The target is a DUF3892 domain-containing protein from Brevundimonas.

Target sequence: MTDEPTFHVLAFKRRAGELQPLEPIDCGRDEDRAFRIGRNMAHRVSGVAYFRIDTSASGDQWTEVELLCATGDVPVENAA

Starting minibinder: NPKPNPNPRKRLRVRVRKGGDWEEAEIELGPEDEVGSAFFSAALAFVLLDPEAAKLFFPKLSPSQQEIVQRVIEAFEAQQ

In silico complex, binder last:
Amino acid sequence: MTDEPTFHVLAFKRRAGELQPLEPIDCGRDEDRAFRIGRNMAHRVSGVAYFRIDTSASGDQWTEVELLCATGDVPVENAA
Amino acid sequence: NPKPNPNPRKRLRVRVRKGGDWEEAEIELGPEDEVGSAFFSAALAFVLLDPEAAKLFFPKLSPSQQEIVQRVIEAFEAQQ
């Protein structure tokens, strides 16, 4: 891969009825590590989300953010 | 901005996959716009799925980061 995205794990705890995000964990280019960490956290938190950041430095400078997947209690399910 | 920064324009692109299609919004950033905190990137990961979910992160963001998230929301809504 010529450009390498970074992978991040984001956990949520529900406190007093409200989801609270924990600080995301930066796993660098190691996608498998991100999923492993998230699975390891899953029993200690209400929900886990995984996202990818891709930044281009050539030409226009782009930062791209993509939600990869989410499990458990994450804010999207509360969006109604 | 001293010329000639024929410079790559600073852009923030946010993407989310919905049902096999990509949804995205893009805004231009000024030279003073700050990006690059973990919670800011997390807010962006959720913003196109649900703008209200992204606001869950606002207590963790600076006022300028909150404004950037709002601009992404507005750009996306203008595309609808």
């Amino acid at each position: 891969m010529t450009d390498e995205p970074t992978f991040h794990v984001l956990a949520f705890k529900r406190r007093a009825g409200e989801l609270q995000p924990l600080e995301p964990i930066d796993c660098g280019r190691d996608e498998d590590r991100a999923f492993r960490i998230g699975r390891n956290m899953a029993h200690r938190v209400s929900g886990v989300a995984y996202f990818r950041i891709d930044t281009s430095a050539s030409g226009d400078q782009w930062t791209e953010v993509e939600l990869l997947c989410a499990t458990g209690d994450v804010p999207v399910e509360n969006a109604a | 901005n001293p010329k000639p920064n024929p410079n790559p324009r600073k852009r923030l692109r946010v993407r989310v996959r919905k049902g096999g299609d990509w949804e995205e919004a893009e805004i231009e950033l000024g030279p003073e716009d700050e990006v690059g905190s973990a919670f800011f990137s997390a807010a962006l990961a959720f913003v196109l799925l649900d703008p209200e979910a992204a606001k869950l992160f606002f207590p963790k963001l600076s006022p300028s980061q909150q404004e950037i998230v709002q601009r992404v929301i507005e750009a996306f809504e203008a595309q609808q």

All structures and binding effects here are computational predictions, not experimental measurements.

## F39H

F39, in the binder's first helix, lies across target P21 through P24. Does F39H improve binding?

Prediction: No, it makes binding worse. Histidine reaches only P24, and some strand contacts fade. In this setting, the smaller, more polar ring probably covers the surface less well.

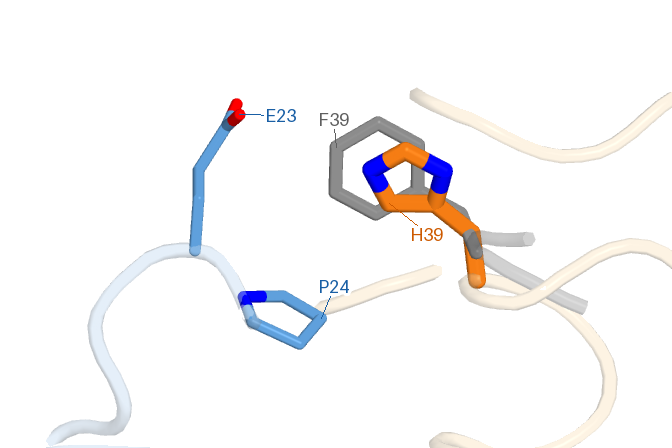
F39H near target E23 and P24, old binder overlaid on the new pose, with the old side chain gray, the new orange and target residues blue. Here and below, any dashes link polar atoms that lie close in one sampled model; the text counts only contacts that most of the models share.

## L56K

L56, in the binder's second helix, nestles against target F12, L19, P21 and P75. Does L56K strengthen or weaken the complex?

Prediction: It weakens it. Lysine trades those contacts for a salt bridge to target E18, apparently poor compensation for hydrophobic packing.

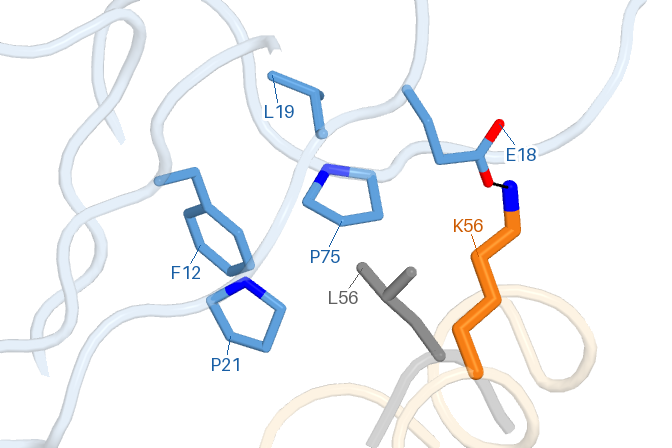
L56K with target F12, E18, L19, P21 and P75.

## R13M

On the binder's first strand, R13 touches target W62, forms a salt bridge with E64 and hydrogen-bonds to the T63 backbone. Is R13M a weaker or stronger partner?

Prediction: Weaker, it appears. Only the backbone bond survives, suggesting that arginine's charge and reach matter beside this acidic strand.

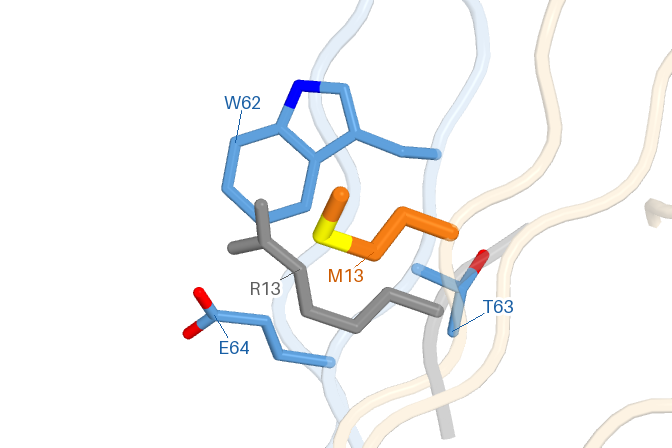
R13M with target W62, T63 and E64.

## R15L/L56S

Binder R15 makes a salt bridge with target E64 and a backbone bond with V65, while L56 occupies the patch around target F12. Does R15L/L56S improve binding?

Prediction: No, it makes binding much worse. Leucine cannot keep the salt bridge, and serine only grazes target P21. Either loss could be responsible.

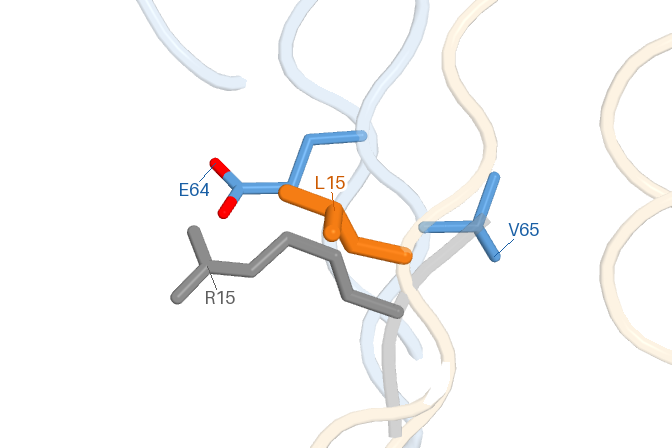
R15L with target E64 and V65.

## L44V

L44, in the binder's first helix, rests on target V65. Does L44V strengthen or weaken the complex?

Prediction: It weakens it. Valine makes no lasting target contact, probably because it is too short. It also suits helices less well.

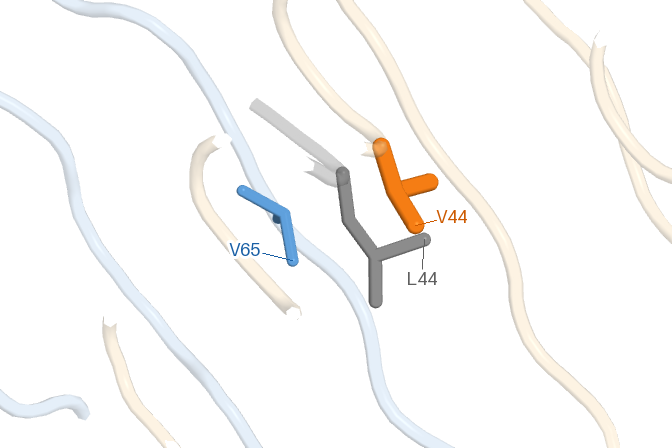
L44V with target V65.

## F46A

From the same helix, F46 touches target L10, F12, A49, L67, P75 and V76. Is F46A a weaker or stronger partner?

Prediction: Weaker, it appears. Alanine loses touch with the target. Binder L48 and L49 pick up contacts, but a lone methyl group probably leaves this hydrophobic hollow too empty.

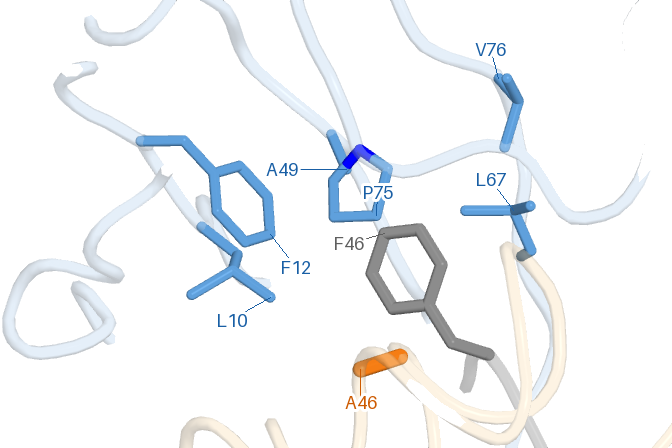
F46A with target L10, F12, A49, L67, P75 and V76.

## R15H

Binder R15 pairs with target E64 by charge and with V65 through the backbone. Does R15H improve binding?

Prediction: No, it makes binding worse. Mostly uncharged histidine still touches E64 but forms no salt bridge, and binder R9 and R11 lose backbone bonds. Those losses likely outweigh new bonds to target T63 and E66.

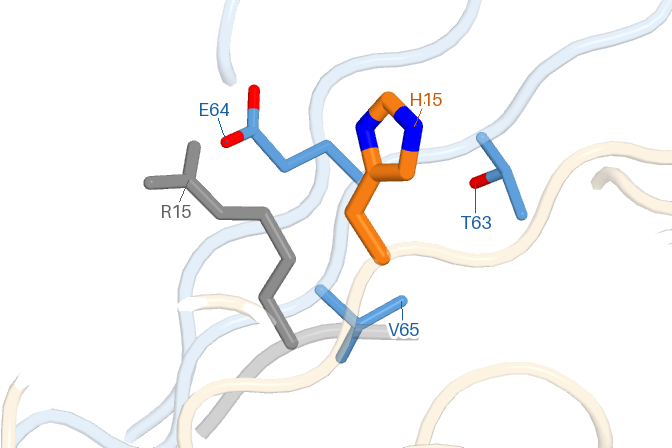
R15H with target T63, E64 and V65.

## K10Q/R13P

In the binder's first strand, K10 touches target Q61, and R13 engages W62, T63 and E64. Does K10Q/R13P strengthen or weaken the complex?

Prediction: It weakens it greatly, and no reliable bound arrangement emerges. Proline lacks the backbone NH used in strand pairing, making it the likelier cause, though neither mutation is tested alone.

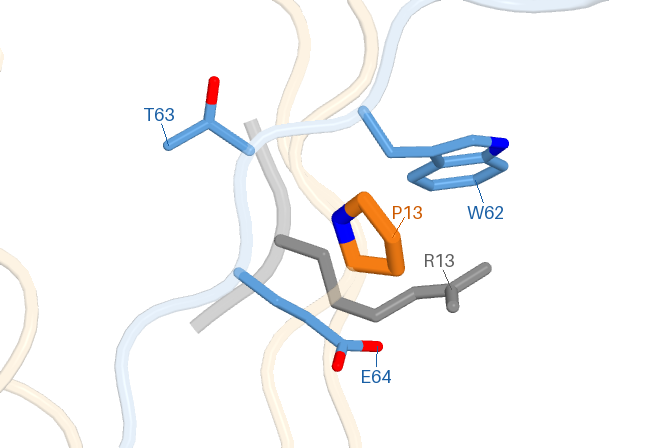
R13P overlaid on the earlier design's pose, with target W62, T63 and E64.

## R11H

Binder R11 forms a salt bridge with target D60, leans on W62 and makes backbone bonds with Q61 and T63. Is R11H a weaker or stronger partner?

Prediction: Apparently neither. Histidine keeps everything except the salt bridge, so backbone pairing seems to matter more than charge here. The starting sequence remains the best design so far.

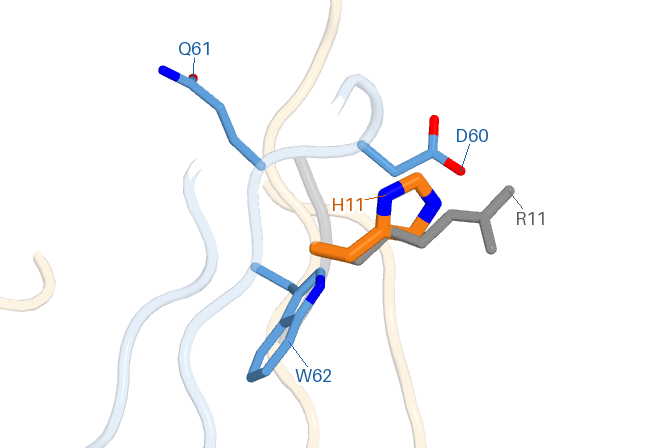
R11H with target D60, Q61 and W62.

## A45M/F46M

Binder A45 sits against target F51 and L67, beside F46 in its hydrophobic hollow. Does A45M/F46M improve binding?

Prediction: No, it makes binding much worse. M45 touches target F51 and V65, M46 keeps only L10, F12 and P75, and strand pairing frays. Extra bulk at 45 might displace the helix, but the two effects cannot be separated.

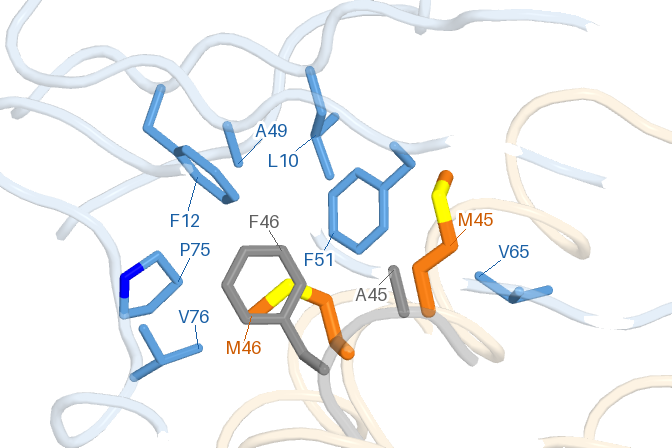
A45M/F46M with target L10, F12, A49, F51, V65, P75 and V76.

## V16R

V16, on the binder's first strand, has no persistent target contact. Does V16R strengthen or weaken the complex?

Prediction: It strengthens it, and V16R is carried forward. Arginine only brushes target E66 and L67, while binder R15 gains contact with E66 and D50 with V76. Positive charge near the acidic strand may help.

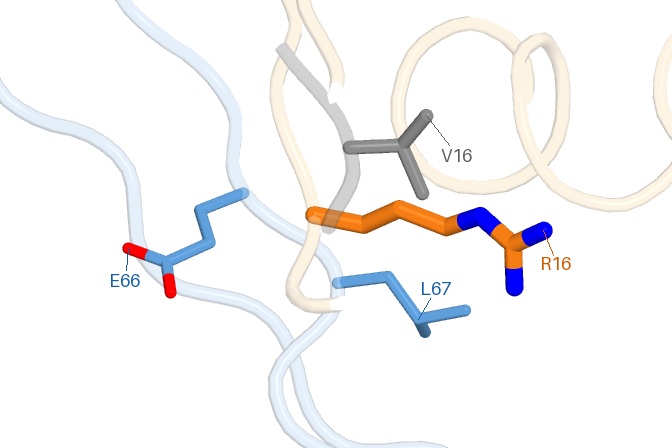
V16R with target E66 and L67.

## D50N

D50, in the loop between the binder's helices, now touches target V76. Is D50N a weaker or stronger partner?

Prediction: Much weaker, it appears. Asparagine keeps that contact, yet binder R13 and R15 lose backbone bonds to target V65. The local contacts don't explain this; perhaps aspartate steadies the start of the second helix.

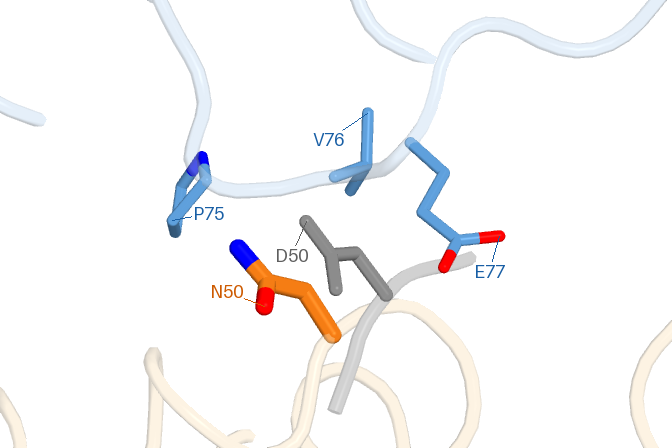
D50N with target P75, V76 and E77.

## L12V

L12, on the binder's first strand, lies against target T63. Does L12V improve binding?

Prediction: No, it makes binding much worse. Valine hardly reaches T63, and binder R15 loses target E66. Shorter reach may contribute, though such modest changes don't fully explain the drop.

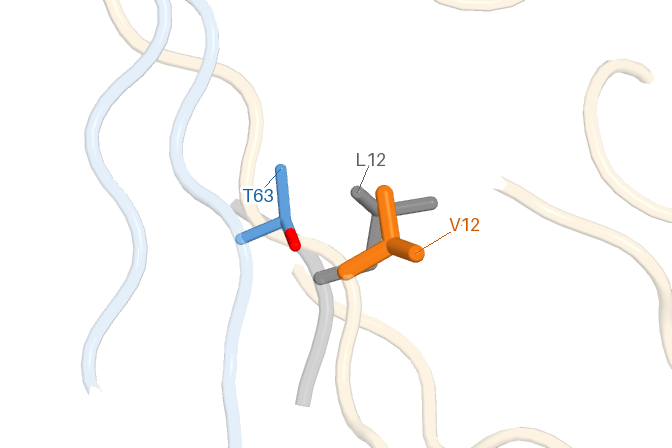
L12V with target T63.

## A38Q/F39W

Binder A38 touches target P24, and F39 spans P21 through P24. Does A38Q/F39W strengthen or weaken the complex?

Prediction: It does neither, and is not kept. Glutamine adds hydrogen bonds to target H8 and the P24 backbone, while tryptophan preserves phenylalanine's contacts. Exposed hydrogen bonds may gain little over bonds to water.

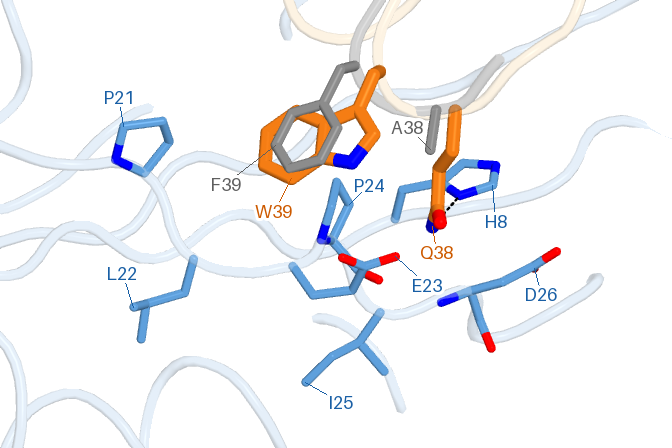
A38Q/F39W with target H8 and P21 through D26.

## F46V

In the best design so far, binder F46 contacts target L10, F12, A49 and P75. Is F46V a weaker or stronger partner?

Prediction: Stronger, it appears, so F46V joins V16R. Valine only skims target L10 and F12, but binder A42 gains L10, while R16 and L48 settle against L67. A medium-sized side chain may let the helix reseat without leaving alanine's gap, although alanine was tested before V16R.

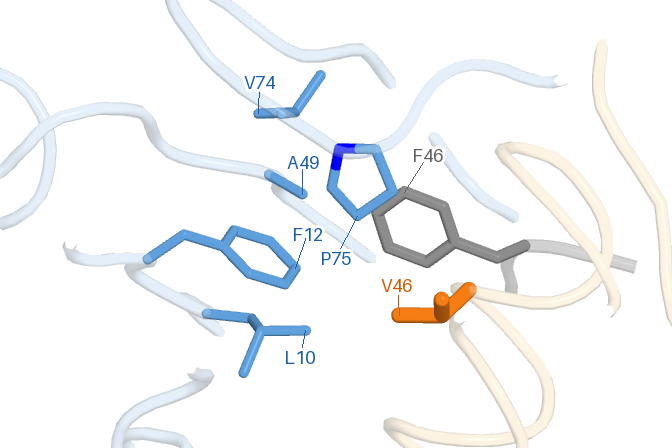
F46V with target L10, F12, A49, V74 and P75.

## L49V

L49, ending the binder's first helix, now meets target L67, V74 and P75, with a backbone bond to E77. Does L49V improve binding?

Prediction: No, it makes binding much worse. Valine has only glancing contact with L67 and P75, and binder D50 and P51 lose E77. Leucine's length probably anchors this target loop.

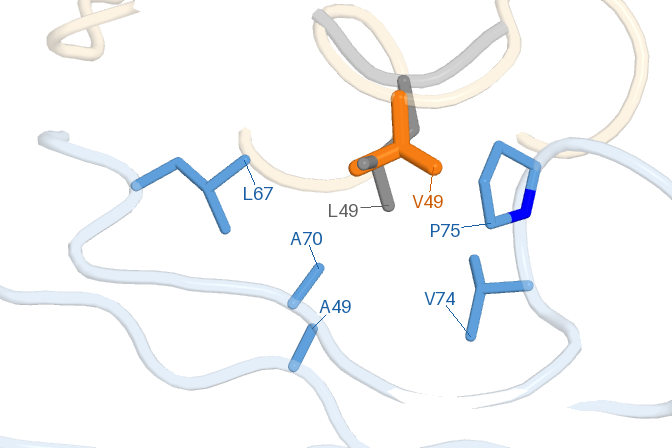
L49V with target A49, L67, A70, V74 and P75.

## F39H/S41H

In the first helix, binder F39 now touches only target E23 and P24, and S41 touches I53. Does F39H/S41H strengthen or weaken the complex?

Prediction: It strengthens it, and both mutations stay. H39 hydrogen-bonds to E23 and retains P24, H41 keeps I53, and binder K60 gains a salt bridge to E23. F39H alone was unfavorable in the starting design, so the difference could reflect S41H, the intervening mutations, or both.

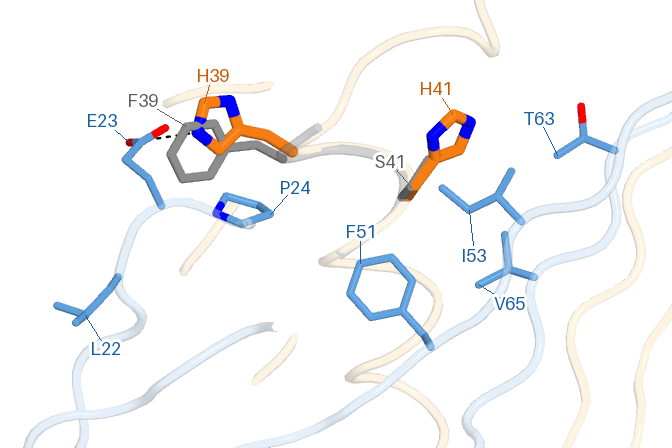
F39H/S41H with target L22, E23, P24, F51, I53, T63 and V65.

## What this target wants

The best design overall carries V16R/F39H/S41H/F46V. It is predicted to bind far better than the start, with a confidently modelled interface.

Final minibinder: NPKPNPNPRKRLRVRRRKGGDWEEAEIELGPEDEVGSAHFHAALAVVLLDPEAAKLFFPKLSPSQQEIVQRVIEAFEAQQ

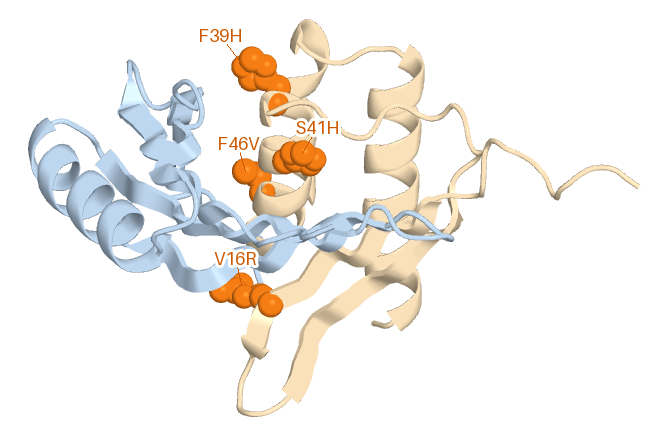
The final complex, target pale blue and binder pale orange, with side chains that differ from the start as orange spheres.

The predictions favor a binder strand, residues 11 to 16, paired backbone to backbone with target Q61 through L67. They prefer leucine at 12 and arginine at 13, 15 and 16, near the target's acidic E64 and E66. Position 11 tolerates histidine, while proline is best avoided in this strand.

On the binder's helices, they favor leucine at 44 against target V65, at 49 against L67, V74 and P75, and at 56 against P21. Position 46 does best with valine, a moderate hydrophobic side chain. Histidines at 39 and 41, beside target E23 and I53, are favored together in the final context.

The predictions argue against shortening binder L12, L44 or L49, making L56 polar, stripping 46 to alanine, placing methionines at both 45 and 46, or swapping D50 for asparagine.